Side-chain swaps in a minibinder against a Clostridium ArsR family regulator

The starting design is a 74-residue minibinder that lays two helices against an ArsR family transcriptional regulator from Clostridium, and ends in a tail of aspartates and arginines. All structures and binding effects here are computational predictions, with no experimental measurement behind them.

Target sequence, possibly a single domain: MRVNYEILNILYHMEAWSKIVAATQKEIIAALAGEKVIFTEKTIYLHLRELIRLGYVKYGIMKLNAKTYYVSAKGLEWMKEMEKKDF

Starting binder: SAIEEIERLRNMIDALQDYKDYLEENGGGASAAALQLIEFLLDELEARLHPVVRELMREDDDDDDRRRRRRRRQ

Here is the predicted structure of the unmutated complex.
């Protein structure tokens, strides 16, 4: 899934690899926009929920009232596998 | 393996951060020096995590699009 891959890839480049270094949805959207990858807030929200369900993303420490997200080891392996495929 | 080491480092980070959260929430008299020491240890664990994650994601091919994107961000 392209959206899932783009979210995981931006989290990897943000070095969001542990719960203490995790990104909010707003930060993810801003970082994607900086790479000229534009998705709606709703799309990002729904795909983050799916990535959590799949175990590819985990919740980090909340920043005030915002959930944060980081890529799991399982998500990193999935990213590596997807980089060998056209999707 | 890199996966096992990543999980080990994350478990240590998680445990230490949970302890820090407990002290900030319940430990009223925790000194700034104690909390600064915990922050230092968390930073050290995080720093040790970085090369292991990079080793896991190491490319055998210079044409990897992920590497090009990473360079742009750095």
């Amino acid at each position: 899934m392209r959206v899932n891959y783009e979210i995981l890839n931006i989290l990897y480049h943000m070095e969001a690899w542990s719960k203490i270094v995790a990104a909010t949805q707003k930060e993810i959207i801003a970082a994607l926009a900086g790479e000229k990858v534009i998705f709606t807030e709703k799309t990002i929200y729904l795909h983050l929920r799916e990535l959590i369900r799949l175990g590819y993303v985990k919740y980090g420490i909340m920043k005030l009232n915002a959930k944060t997200y980081y890529v799991s080891a399982k998500g990193l392996e999935w990213m590596k596998e997807m980089e060998k495929k056209d999707f | 393996s890199a996966i096992e080491e990543i999980e080990r480092l994350r478990n240590m980070i998680d445990a230490l951060q949970d302890y820090k959260d407990y002290l900030e929430e319940n430990g009223g008299g925790a000194s700034a020096a104690a909390l600064q020491l915990i922050e230092f240890l968390l930073d050290e664990l995080e720093a040790r995590l970085h090369p292991v994650v990079r080793e896991l994601m190491r490319e055998d091919d210079d044409d990897d699009d992920r590497r090009r994107r990473r360079r742009r961000r750095q």

The binder's first helix meets the target's Lys19, Ile20, Ile61 and Tyr70. Its second runs from the target's Ser18, Ile20 and Val21, past Trp17, to a largely hydrophobic patch of Tyr12, Leu76 and Met79. Swaps are all in the binder, and each variant is compared with the incumbent, the best design so far.

The first variant is D61L, at a tail aspartate with no steady target contact. It ranks about level with the starting design, which stays the incumbent. The leucine rests against the target's Glu83, but a greasy side chain probably gains little from a charged surface residue.

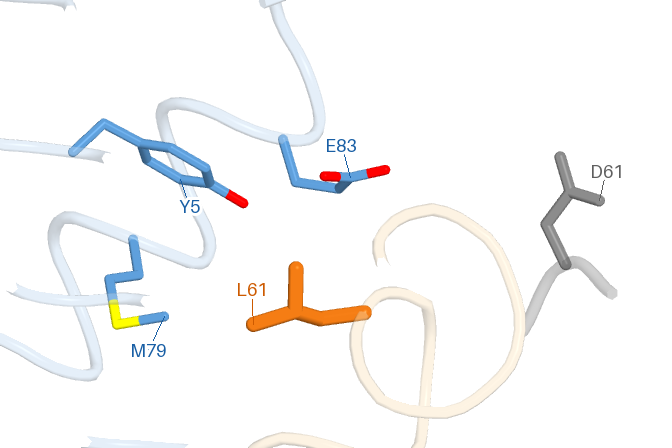
D61L near the target's Tyr5, Met79 and Glu83, with the old side chain gray, the new one orange and target residues blue. Dashes in these pictures mark polar contacts in a single prediction; some don't hold up in repeat predictions, and the text doesn't count them.

V53L changes a second-helix valine that sits against the target's Tyr12, Trp17 and Leu76. Predicted binding is far weaker. No reliable pose emerges, so there are no new contacts to read, but the longer leucine plausibly overfills a space that suits valine.

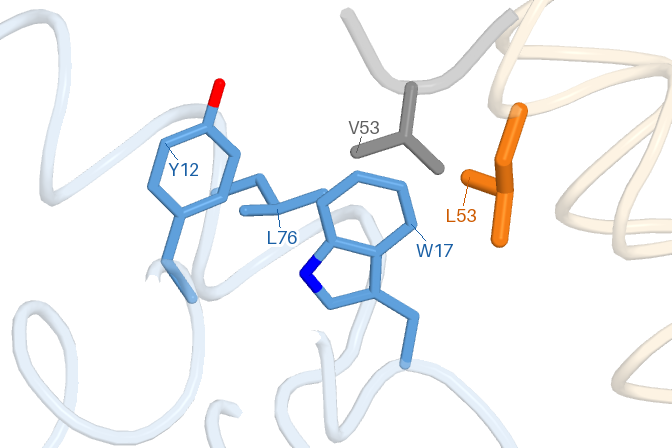
V53L with the target's Tyr12, Trp17 and Leu76.

Near the end of the tail, R73H replaces an arginine that has no lasting hold on the target. The ranking is essentially unchanged. Histidine finds no partner either.

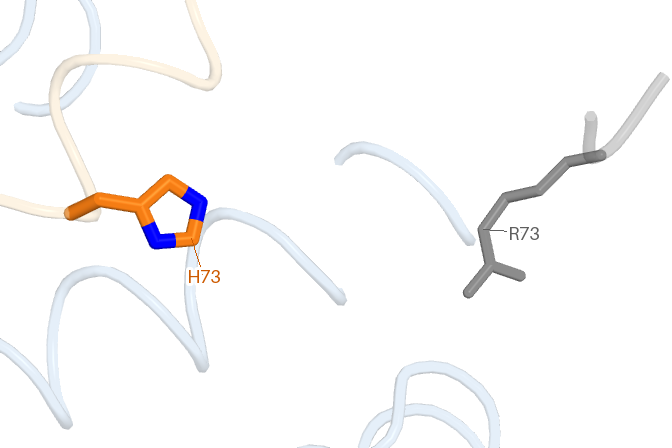
R73H, with no target residue close enough to draw.

R73Q puts glutamine in place of the same unengaged arginine. This variant ties with the incumbent. Glutamine also stays free of the target, suggesting that the charge here matters little.

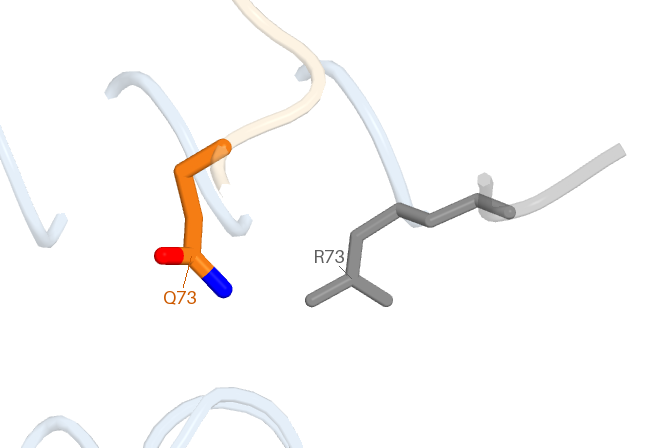
R73Q, with no target residue in drawing range.

M57R swaps a second-helix methionine that nestles among the target's Tyr12, Leu76, Met79 and Lys80. It ranks lower. The pose shifts, and the arginine keeps Tyr12 and forms a salt bridge with the target's Glu83, but loses the other partners. An exposed ion pair seems a poor trade for hydrophobic packing.

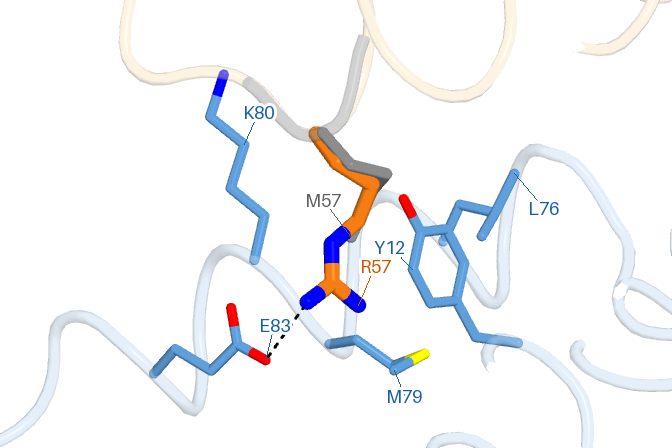
M57R with the target's Tyr12, Leu76, Met79, Lys80 and Glu83.

R66H alters the tail's first arginine, which makes no consistent contact with the target. Predicted binding stays about the same. The pose moves, but histidine is no more engaged than arginine was.

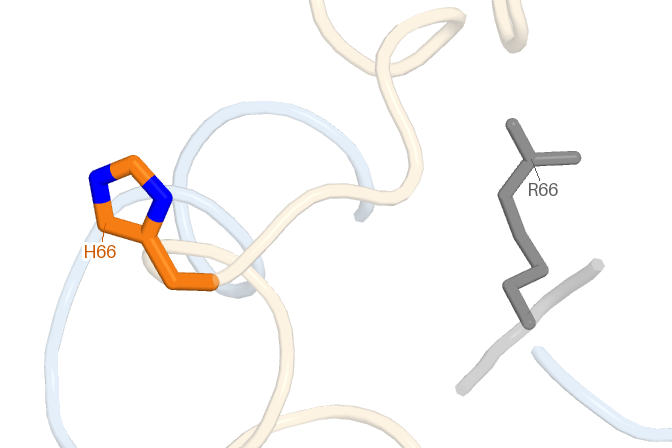
R66H, with no target residue near enough to show.

In L49I, a second-helix leucine lying against the target's Trp17 becomes its isomer. The result is weaker predicted binding. Isoleucine still touches Trp17, but the pose shifts: the binder's Gln17 leaves the target's Ile20, while its Asp14 gains a salt bridge with the target's Lys19. Isoleucine branches closer to the backbone, which may make the helix seat differently, though the contacts do not settle the cause.

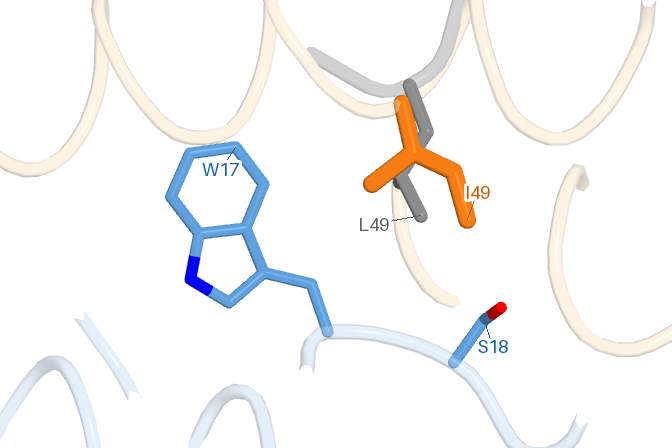
L49I beside the target's Trp17 and Ser18.

R66M returns to the unattached Arg66 with a hydrophobic side chain. It ranks neither higher nor lower to any real degree. Methionine picks up no steady contact, which fits a position outside the interface.

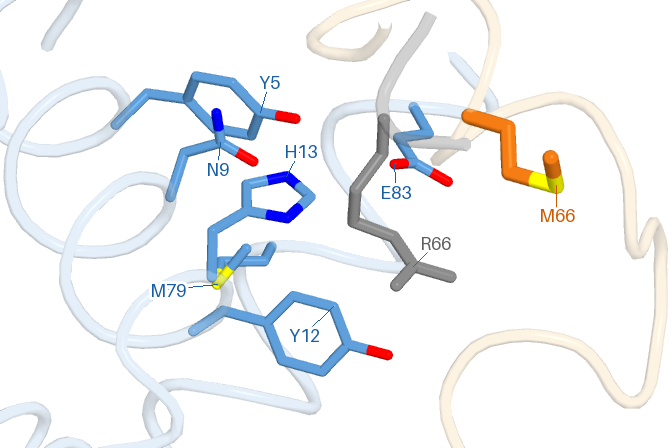
R66M with the target's Tyr5, Asn9, Tyr12, His13, Met79 and Glu83.

R69W puts a large aromatic ring in place of another tail arginine without a regular partner. The ranking holds about steady. In a shifted pose, the tryptophan only grazes the target's Tyr5 and Phe87, probably too lightly to bury much surface.

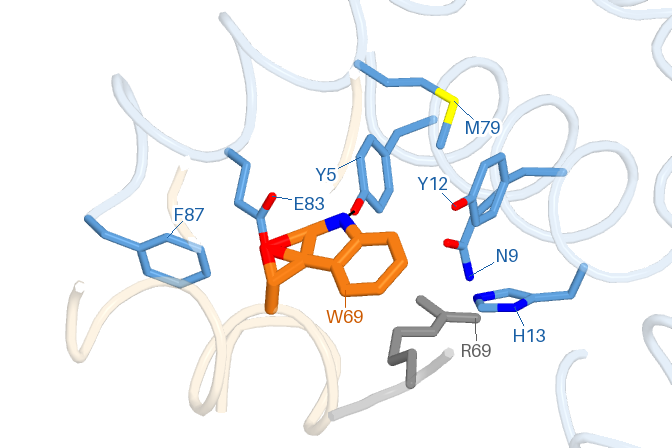
R69W with the target's Tyr5, Asn9, Tyr12, His13, Met79, Glu83 and Phe87.

R69N makes that same free arginine small and polar. There is little change in predicted binding. Asparagine forms no lasting contact, and the position appears indifferent to size.

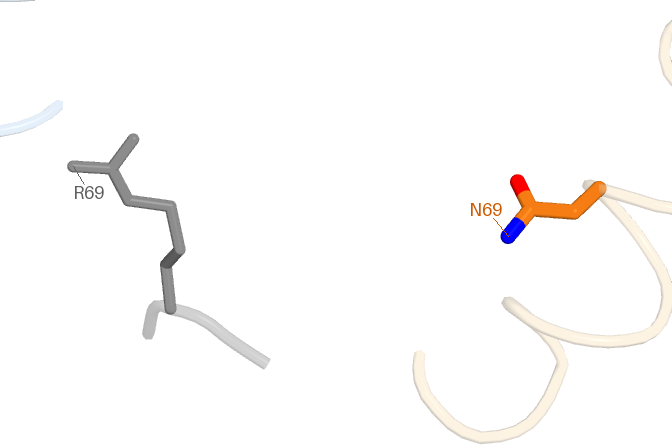
R69N, with no target residue close enough to appear.

On the first helix, Q17V replaces a glutamine that lies against the target's Lys19, Ile20 and Ile61. This variant ranks higher and becomes the incumbent. Valine keeps Lys19 and Ile61 but lets go of Ile20, and the binder's Asp18 loses its salt bridge to Lys19. A compact nonpolar group may suit the isoleucine and the lysine's hydrocarbon stem better than an amide does. That is an inference, since a loss of contacts does not itself explain the gain.

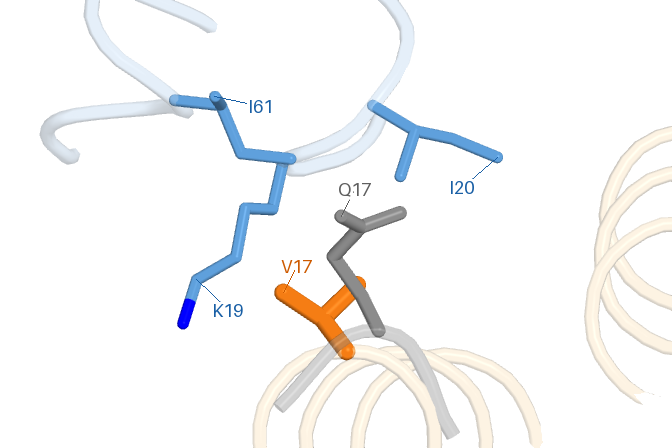
Q17V with the target's Lys19, Ile20 and Ile61.

With Val17 carried forward, V53T changes the valine that contacts the target's Tyr12, Trp17 and Leu76. Predicted binding weakens. Threonine keeps the aromatic partners but loses Leu76. It is nearly valine's shape, with a hydroxyl replacing a methyl, so polarity is the likely cost. Together with V53L, this suggests a site that is selective for both size and hydrophobicity.

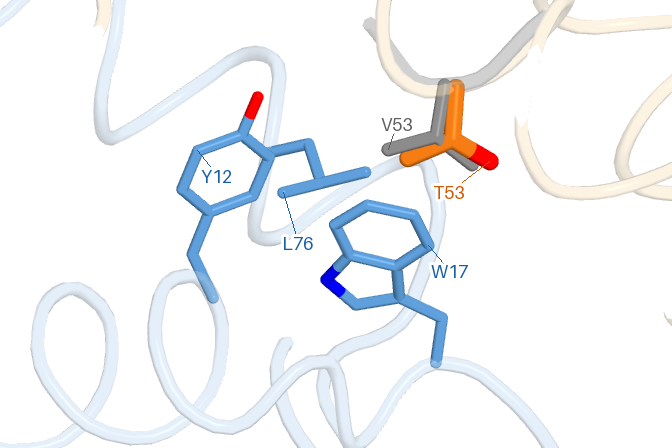
V53T with the target's Tyr12, Trp17 and Leu76.

M57W brings tryptophan to the methionine held by the target's Tyr12, Leu76, Met79 and Lys80. It ranks far below the incumbent. The complex has no dependable pose, perhaps because a broad, rigid ring cannot fit where a flexible chain does. Taken with the arginine result, the patch seems to want something both slender and nonpolar.

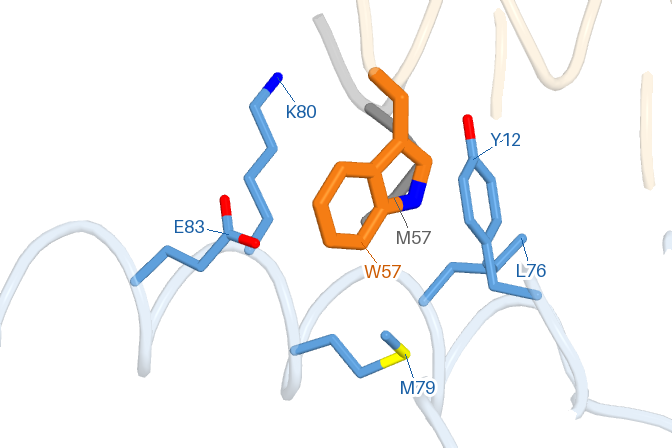
M57W with the target's Tyr12, Leu76, Met79, Lys80 and Glu83.

R54N shortens a second-helix arginine that forms a salt bridge with the target's Glu15 and leans on its Trp17. The variant ranks lower. Asparagine merely brushes the target's Tyr12 and Trp17, the salt bridge is gone, and the binder's Met57 loses touch with the target's Met79. Arginine's charge and reach probably both matter, though this swap cannot separate them.

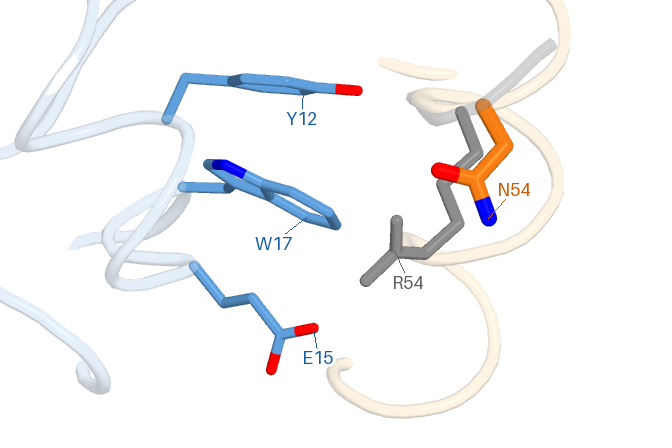
R54N with the target's Tyr12, Glu15 and Trp17.

R73N revisits Arg73, which still has no stable partner. Predicted binding is much as before. Like histidine and glutamine, asparagine makes no steady contact here.

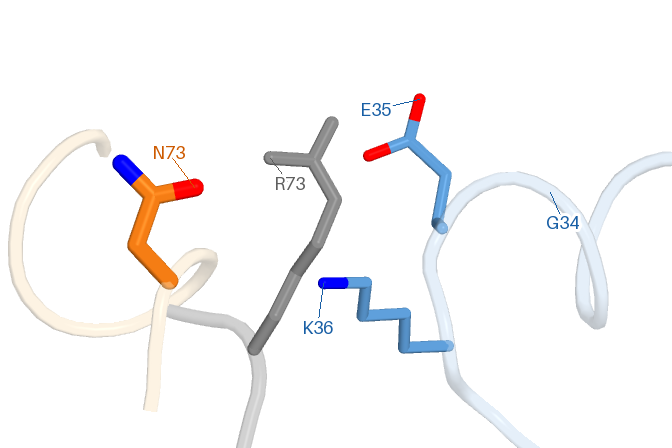
R73N with the target's Gly34, Glu35 and Lys36.

R70Y replaces another tail arginine that does not engage the target. It ranks alongside the incumbent and is not kept. The tyrosine finds no partner, and a distant new contact between the binder's Ile3 and the target's Ala73 brings no evident benefit.

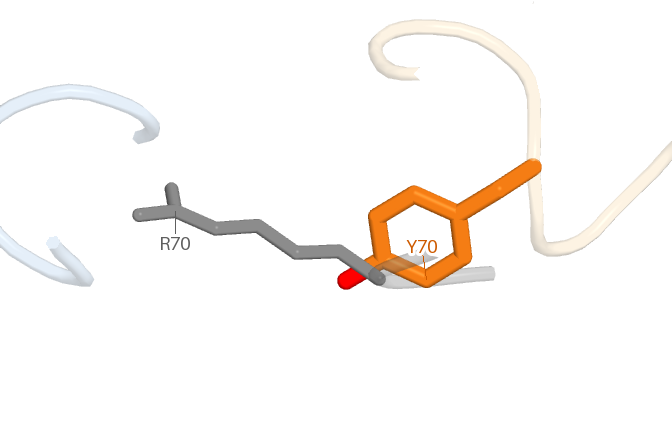
R70Y, with no target residue within drawing distance.

R10D reverses a charge on the first helix. In the incumbent, Arg10 rests on the target's Tyr70 and sits close to its similarly charged Lys58. Predicted binding is far stronger, and this variant takes over. Aspartate forms a salt bridge with Lys58 and a hydrogen bond with Tyr70, while still lying against that residue. The pose shifts, bringing the binder's Ile3 and Ile6 onto the target's Ala73, and its Leu49 onto the target's Ser18. Turning repulsion into attraction is the likely driver, and the shorter side chain may also let the helix settle closer.

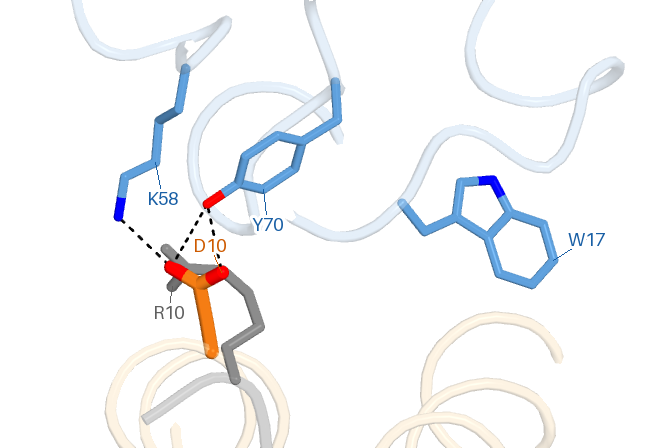
R10D with the target's Trp17, Lys58 and Tyr70.

The best design overall is R10D+Q17V, which ranks far higher than the start and has a confidently predicted interface.

Final binder: SAIEEIERLDNMIDALVDYKDYLEENGGGASAAALQLIEFLLDELEARLHPVVRELMREDDDDDDRRRRRRRRQ

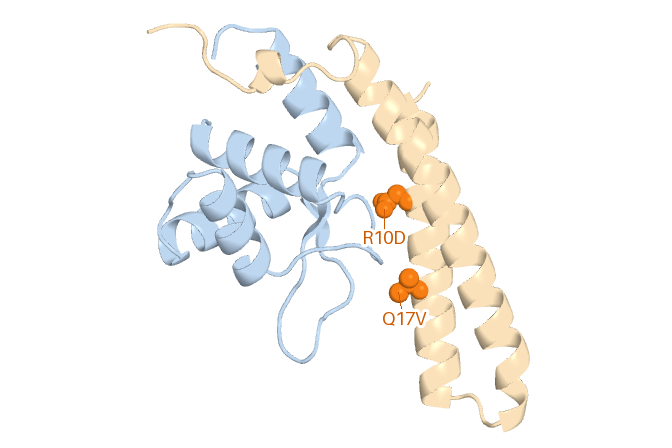
The final complex, with the target pale blue, the binder pale orange and the side chains that differ from the start as orange spheres.

On the binder's first helix, the predictions favor a short acidic side chain at position 10, facing the target's Lys58 and Tyr70, and a compact nonpolar one at 17, against Lys19 and Ile61. On the second helix they favor the original residues: leucine at 49 on the target's Trp17, valine at 53 among Tyr12, Trp17 and Leu76, a long cationic arginine at 54 reaching Glu15, and flexible methionine at 57 in the patch around Leu76 and Met79.

Other modelled contacts go untested by swaps. They include the binder's Asp14 with the target's Lys19, Glu46 with the target's Ser18, His50 with the target's Trp17, and Asp60 with the target's Lys80 and Lys84.

The predictions argue against positive charge near the target's Lys58 and, in the binder, against extra bulk or polarity at 53 and 57, branching next to the backbone at 49, and a short neutral residue at 54. Tail positions 61, 66, 69, 70 and 73 accept every swap tried with little change in predicted binding, so the side chains that matter most appear to be on the two helices.